Tuning an antibody Fv against a fish fibronectin type-II domain protein

The starting design was an antibody Fv set against a fibronectin type-II domain-containing protein from Cyprinodontoidei. All the structures and binding outcomes here came from a model, and none was measured.

Target sequence: EIRWTTYLITTTFFLLFFIHFSELYTIEGNAAGRPCMFPFFYENQWYSSCTLIDSINNQHWCSVETKFEHQTWGFCPTNSEY

Starting design: VH: QVQLQQSGPELVRPGASVKMSCKASGYTSTTYGMHWVKQRPGQALEWIGMIDTSDGDTTLNQKFRGKATLNVDKSSNTAYMQLSSLTSEDSAVYYCARYQPMKTYWGQGTTLTVSS VL: DIQMTQSPASLSASVGETVTITCRASENIGSSLTWYQQKQGKSPQLLVYNANRLAEGVPSRFSGSGSGTQFSLKINSLQPEDFGGYFCQHYWEGLITFGGGTKLEVK

The two are predicted to dock like this:
């Protein structure tokens, strides 16, 4: 009985952990096809998700590098962002 | 808004070195990449390189290796470029530029004239 | 290294005409192509990013198209203020490559 509960808890935790590490792939931008890097640092703030900051077309975007070192970014897919 | 203010025009002799500056202002992070670009009169733009203002890490176009040296002073939010062993081929307008998503900021340019 | 070949180098046209400028990349660059306008004595101004998206404040008579290796900038119904220089640019991993430029002159 404890053995089955332990396997269920371990399996659930692994699935939740695996879901938490699912990658969100950019479209267009100058890094199209590379996954978003979360968290990323931009303009003195950390972001854990795609952002509208400085967006001129109201599309969400993300950095593909932790500190935006090479100014490499892409748009986030709209359906997976909301 | 980000503004990039470059240093004034330079007139120098062949063989000398010159150092020009690009000061960033506005409500912006001091951690960003600063690009440098050359344009001779009537000619295309040439990318010189980029410096990461957070740690001074640089990436140079191989054409400018040994010619250009990029530096940054984080306390003043100012990037610098030094050009060495100047020749008439170095006479150009030099721009600094900062790239952001969907937008690019350019300095006004620094004119360098190398003449005897 | 990726090279950008821009054509034509020079173009004469009249106000009201439609013109097209092209850039060719030596490799597939997807949509990572930017167009700039540069008036004489001025720094470049962003026109189009991601091959076909207009920058803020750019008139709708400008349009970009293409993907992969072939890209175009089209200017419909030229206005007097449209004469000047035009450049394409590719950006990859912090590296920048410019096209050779096009000088658009009034006929």
């Amino acid at each position: 009985e404890i053995r089955w509960t332990t396997y269920l808890i371990t399996t659930t935790f692994f699935l939740l952990f695996f879901i938490h590490f699912s990658e969100l792939y950019t479209i267009e931008g100058n890094a199209a096809g590379r996954p978003c890097m979360f968290p990323f640092f931009y303009e003195n703030q950390w972001y854990s998700s795609c952002t509208l900051i400085d967006s001129i077309n109201n599309q969400h975007w993300c950095s593909v590098e932790t500190k935006f070192e090479h100014q490499t970014w892409g748009f986030c897919p709209t359906n997976s962002e909301y | 808004q980000v503004q990039l203010q470059q240093s004034g025009p330079e007139l120098v002799r062949p063989g000398a070195s010159v150092k020009m500056s690009c000061k960033a202002s506005g409500y912006t992070s001091t951690t960003y990449g600063m690009h440098w670009v050359k344009q001779r009169p009537g000619q295309a733009l040439e990318w010189i390189g980029m410096i990461d203002t957070s740690d001074g890490d640089t990436t140079l176009n191989q054409k400018f290796r040994g010619k250009a040296t990029l530096n940054v002073d984080k306390s003043s939010n100012t990037a610098y470029m030094q050009l060495s062993s100047l020749t008439s081929e170095d006479s150009a307008v030099y721009y600094c530029a900062r790239y952001q998503p969907m937008k690019t900021y350019w300095g006004q340019g620094t004119t360098l004239t190398v003449s005897s | 290294d990726i090279q950008m070949t821009q054509s034509p180098a020079s173009l004469s046209a009249s106000v009201g005409e439609t013109v097209t400028i092209t850039c060719r990349a030596s490799e597939n660059i997807g949509s990572s192509l930017t167009w700039y306008q540069q008036k004489q004595g001025k720094s470049p101004q962003l026109l189009v990013y991601n091959a076909n998206r207009l920058a803020e404040g750019v008139p709708s008579r400008f349009s970009g198209s293409g993907s992969g290796t072939q890209f175009s900038l089209k200017i419909n119904s030229l206005q007097p203020e449209d004469f000047g220089g035009y450049f394409c640019q590719h950006y990859w991993e912090g590296l920048i490559t410019f096209g050779g430029g096009t000088k658009l002159e009034v006929k």

Residues are numbered sequentially along each chain, without an antibody numbering scheme. The tip of CDR-H3 sat on a largely aromatic patch, with heavy-chain P101 against target Y42, W61, F68 and W73, and heavy-chain M102 against target S55, I56, W61, W73 and F75. Nearby, heavy-chain S29, R98 and Q100 converged on target E43. The light chain reached target E28 and G29 through CDR-L2, and N30, R34, H70 and Q71 through CDR-L3.

The first variant, heavy-chain Y99D + light-chain Y91L, was predicted to weaken binding. Both tyrosines had rested against target Q71, and light-chain Y91 had also touched target N30 and hydrogen-bonded to Q71 and the H70 backbone. The variant could not be placed reliably on the target, so its contacts were unknown, and neither swap could be singled out.

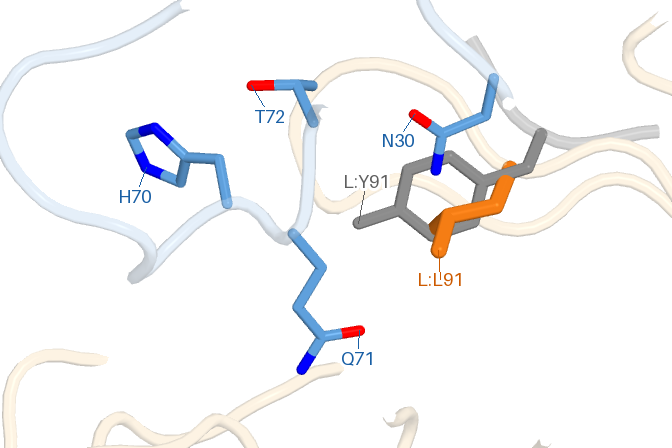
Light-chain Y91L near target N30, H70, Q71 and T72, with the old side chain gray, the new one orange and the target's residues blue. Only one of the repeated predictions is pictured each time, with dashes for its possible hydrogen bonds; the text follows the consensus of the predictions, so the two can differ.

Heavy-chain Q100W + light-chain A55F was a poorer predicted binder than the start. The CDR-H3 glutamine had hydrogen-bonded to target E43, while the CDR-L2 alanine only grazed target I56. Again the model settled on no dependable arrangement. Either large ring might have crowded the interface.

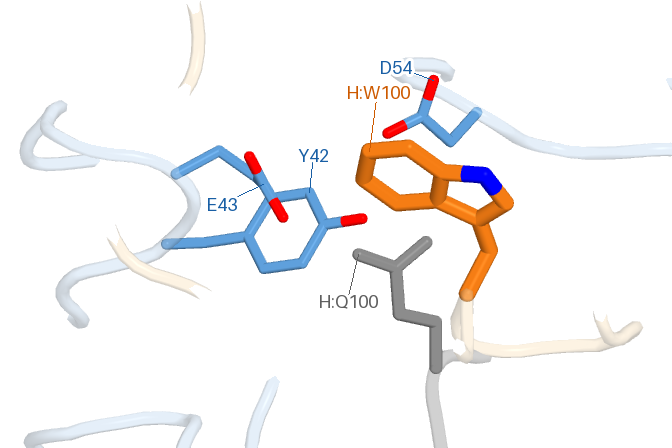
Heavy-chain Q100W with target Y42, E43 and D54.

Light-chain R53Y, in CDR-L2, was predicted to strengthen binding and became the best design so far. The arginine had formed a salt bridge with target E28, hydrogen-bonded to Q59 and leaned on F75. The tyrosine lay against E28 and hydrogen-bonded to it, while heavy-chain S29 lost its backbone hydrogen bond to target E43. Evidently E28 could accept a neutral partner, but these contacts did not explain the gain.

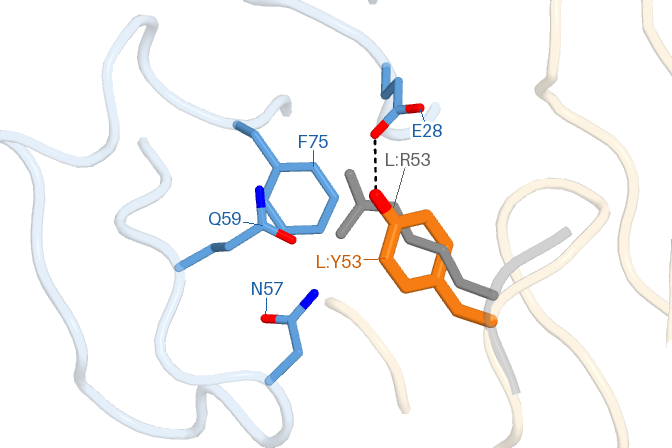
Light-chain R53Y with target E28, N57, Q59 and F75.

Light-chain Y91L, now alone, gave a far better predicted binder and was carried forward. Leucine gave up the tyrosine's hydrogen bonds and kept only the contact with target Q71. Elsewhere, however, the heavy-chain P101 backbone gained a hydrogen bond to target W73, light-chain S32 met target N30, and light-chain Y53 reached target N57. The smaller side chain probably let the surrounding loops seat more closely. That cast suspicion on heavy-chain Y99D in the first variant, although the background had since changed.

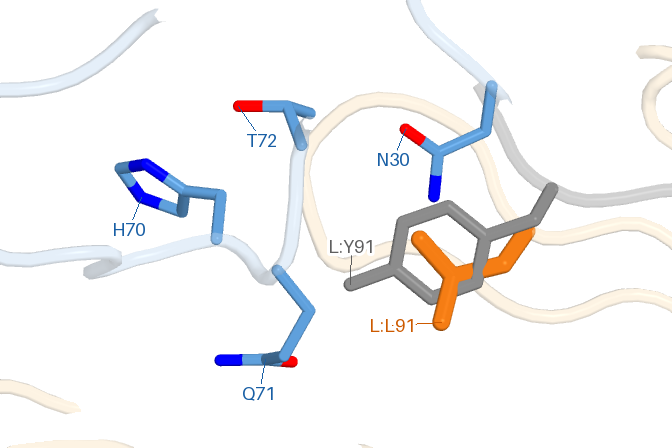
Light-chain Y91L with target N30, H70, Q71 and T72.

With heavy-chain T31S + R98A and light-chain Y49W, predicted binding weakened sharply. Heavy-chain position 31 traded contact with target F41 for a hydrogen bond to E69, and the alanine lost the arginine's salt bridge to target E43. The framework tryptophan pressed on target I56 and F75, which the tyrosine had only brushed. Heavy-chain D52 now paired with target K67 but also approached the like-charged E69, and the contacts of heavy-chain Q100 with target Y42 and light-chain Y53 with target N57 disappeared. The Fv seemed to have shifted, though no single swap could be blamed.

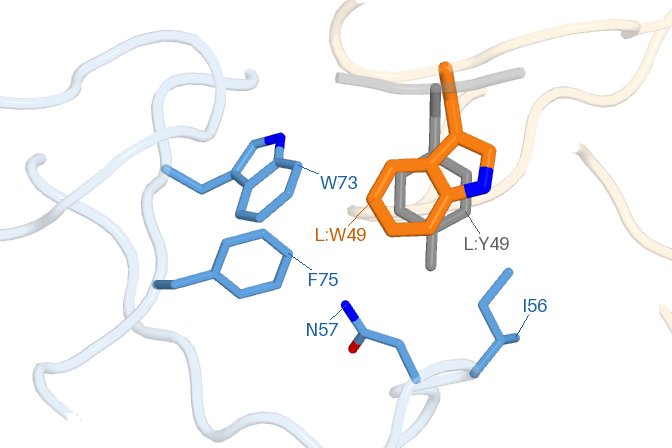
Light-chain Y49W with target I56, N57, W73 and F75.

Reverting with light-chain Y53R left predicted binding about the same, and the tyrosine stayed. By now its ring lay across target E28, N57 and F75, with hydrogen bonds to E28 and Q59. Arginine dropped N57, kept Q59 and F75, and restored the E28 salt bridge. Both residues offer a flat face and a hydrogen-bond donor, which may be why both fitted. Tyrosine's earlier advantage apparently did not persist once light-chain L91 was present.

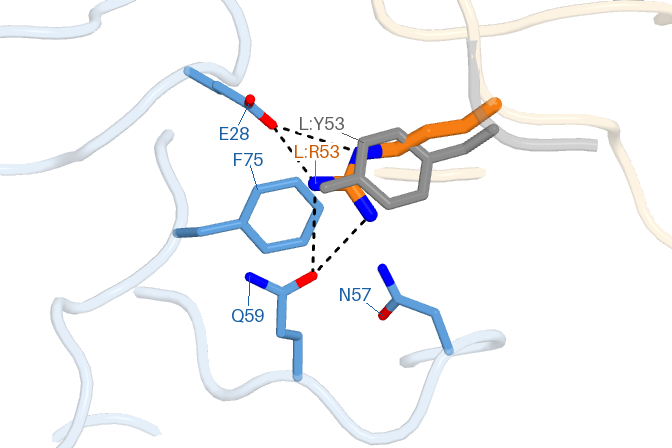
Light-chain Y53R with target E28, N57, Q59 and F75.

Heavy-chain M102L with light-chain L91P + E93A was a far poorer predicted binder. The swaps replaced the methionine on the aromatic patch, the leucine on target Q71 and the glutamate paired with target R34, and no trustworthy complex emerged. A branched leucine might fit the patch less well than flexible methionine, proline might distort CDR-L3, and alanine cannot form a salt bridge, but these possibilities were not separated.

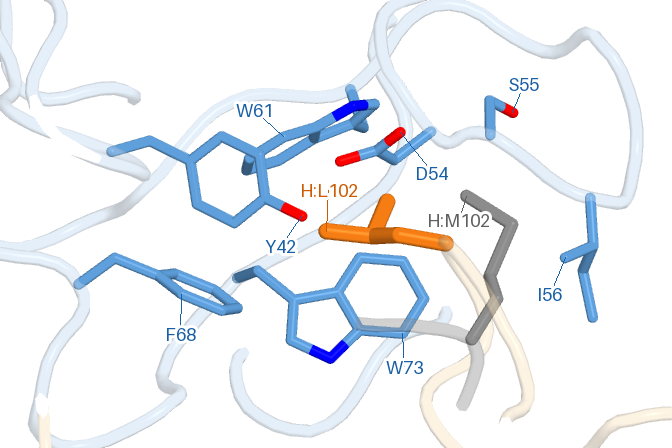
Heavy-chain M102L with target Y42, D54, S55, I56, W61, F68 and W73.

Heavy-chain Q100K + light-chain W92S was predicted to strengthen binding, and both swaps were kept. Where glutamine had touched target Y42 and hydrogen-bonded to E43, lysine formed salt bridges with E43 and D54. Meanwhile heavy-chain R98 lost its own bridge to E43, and light-chain N50 no longer rested on target E28. Light-chain position 92 made no lasting target contact with either residue. A positive charge between the carboxylates was a plausible source of the gain, though the lysine was never tested alone.

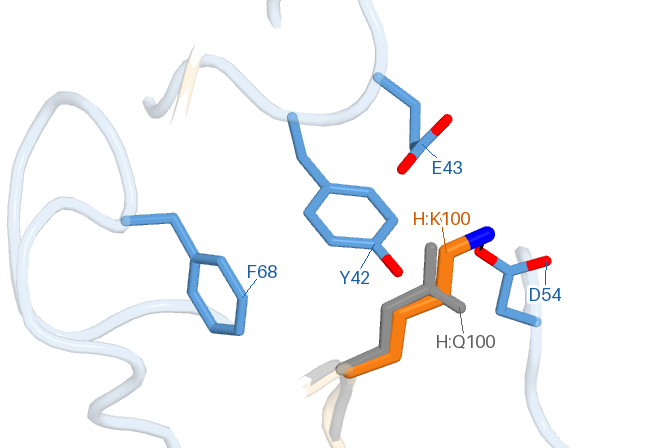
Heavy-chain Q100K with target Y42, E43, D54 and F68.

Light-chain S31T made no appreciable difference to predicted binding and was not kept. Serine and threonine alike only skimmed target E28 and G29, leaving the added methyl group little to do.

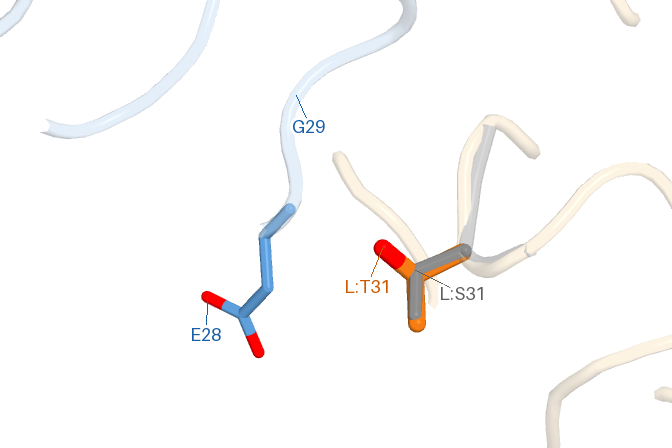
Light-chain S31T with target E28 and G29.

Heavy-chain T31S by itself was about as good a predicted binder as the best design so far, which stood. The CDR-H1 threonine had no stable contact in this background, whereas serine touched target F41 and hydrogen-bonded to the K67 backbone. Heavy-chain R98 regained target E43, but heavy-chain Y32 let go of E43 and F68, so the gains and losses may have cancelled.

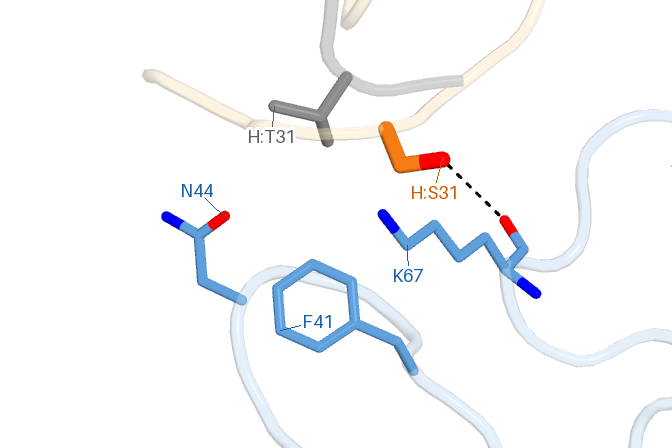
Heavy-chain T31S with target F41, N44 and K67.

Predicted binding was essentially unchanged by heavy-chain S54A, which was set aside. This CDR-H2 position held no consistent contact with the target, with or without its hydroxyl.

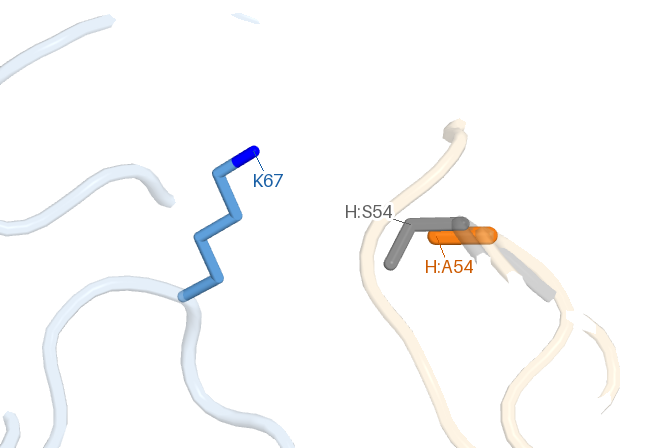
Heavy-chain S54A near target K67.

Light-chain E93D neither strengthened nor weakened predicted binding noticeably, so the glutamate remained. The shorter aspartate kept both the salt bridge to target R34 and the proximity to the like-charged E65, suggesting that chain length mattered little here.

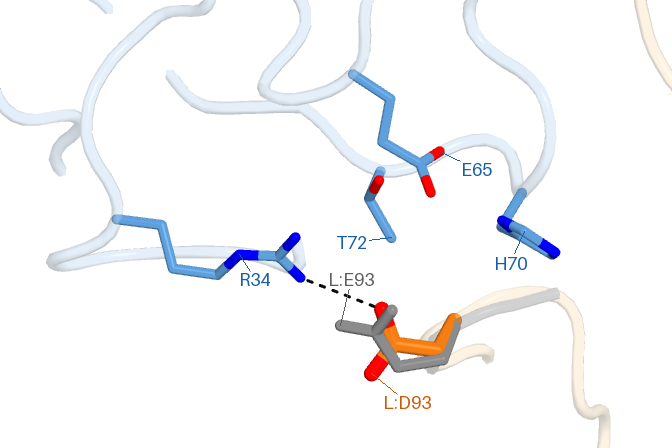
Light-chain E93D with target R34, E65, H70 and T72.

Heavy-chain Y27F with light-chain S32A + E93D made a better predicted binder, and all three swaps were adopted. Phenylalanine lost the tyrosine's glancing contact with target E43, alanine sat against target N30 as serine had, and aspartate still paired with target R34. The light-chain L91 backbone gained a hydrogen bond to N30, and heavy-chain R98 again took over E43 as heavy-chain Y32 released E43 and F68. Since E93D alone had been neutral, the benefit probably involved one or both of the other swaps, perhaps through a closer fit around N30.

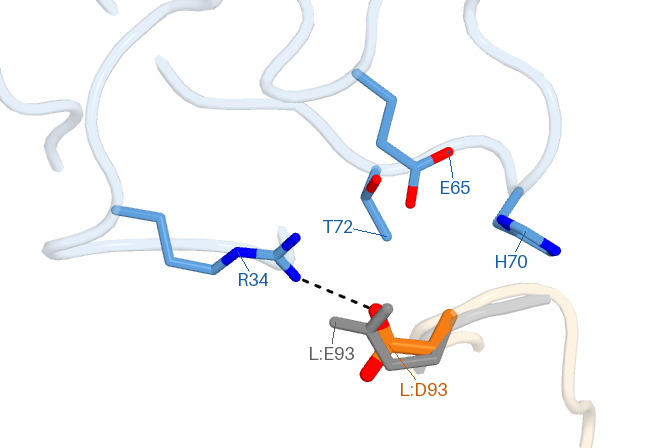
Light-chain E93D with target R34, E65, H70 and T72.

Light-chain A32H was predicted to weaken binding greatly. The CDR-L1 histidine still touched target N30 and even added a hydrogen bond to its backbone, but the bond from the light-chain L91 backbone to N30 was lost. The ring was probably too bulky for a space that had accommodated serine and alanine.

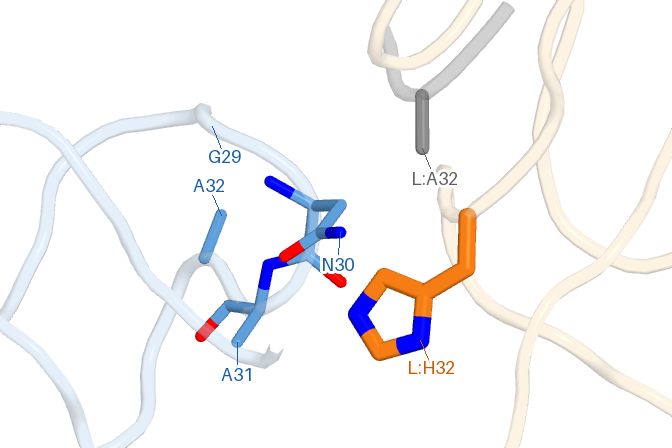
Light-chain A32H with target G29, N30, A31 and A32.

Heavy-chain T31S, tried on this newer background, left predicted binding much as it was and was not retained. The threonine's faint contact with target F41 vanished, and heavy-chain K100 lay less snugly against target D54, with no evident cost.

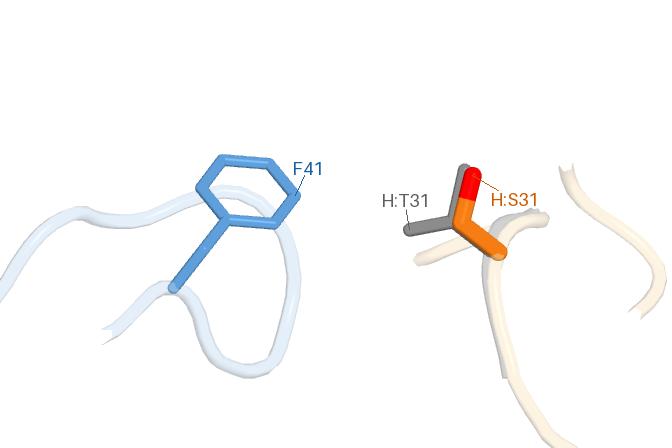
Heavy-chain T31S with target F41.

The best design overall carried heavy-chain Y27F + Q100K and light-chain S32A + R53Y + Y91L + W92S + E93D. It was a far better predicted binder than the start, and its interface was modelled with confidence.

Final design: VH: QVQLQQSGPELVRPGASVKMSCKASGFTSTTYGMHWVKQRPGQALEWIGMIDTSDGDTTLNQKFRGKATLNVDKSSNTAYMQLSSLTSEDSAVYYCARYKPMKTYWGQGTTLTVSS VL: DIQMTQSPASLSASVGETVTITCRASENIGSALTWYQQKQGKSPQLLVYNANYLAEGVPSRFSGSGSGTQFSLKINSLQPEDFGGYFCQHLSDGLITFGGGTKLEVK

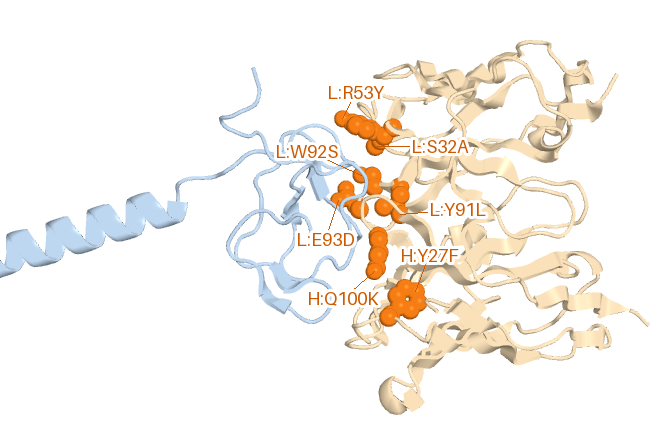
The whole final complex, with the target pale blue, the binder pale orange and the side chains that differ from the start as orange spheres.

For this target, the predictions favored an interface centred on nonpolar heavy-chain P101 and M102, covering the aromatic patch around target W61 and W73. Positive heavy-chain R98 and K100 met target E43, with the lysine also reaching D54, while heavy-chain H35 and Y99 held target Q71. On the light chain, the predictions favored leucine over tyrosine at 91 and a small residue at 32 beside target N30. Either tyrosine or arginine served at 53 against target E28, and either acidic residue at 93 opposite target R34. Conservative swaps at heavy-chain 31 and 54 and light-chain 31 offered nothing on their own.

The clearest thing to avoid was bulk at light-chain 32, even when it brought a new hydrogen bond. Heavy-chain R98A, Y99D, Q100W and M102L and light-chain Y49W, A55F, L91P and E93A appeared only in combinations predicted to weaken binding, so each deserves caution, though none was shown to be harmful alone.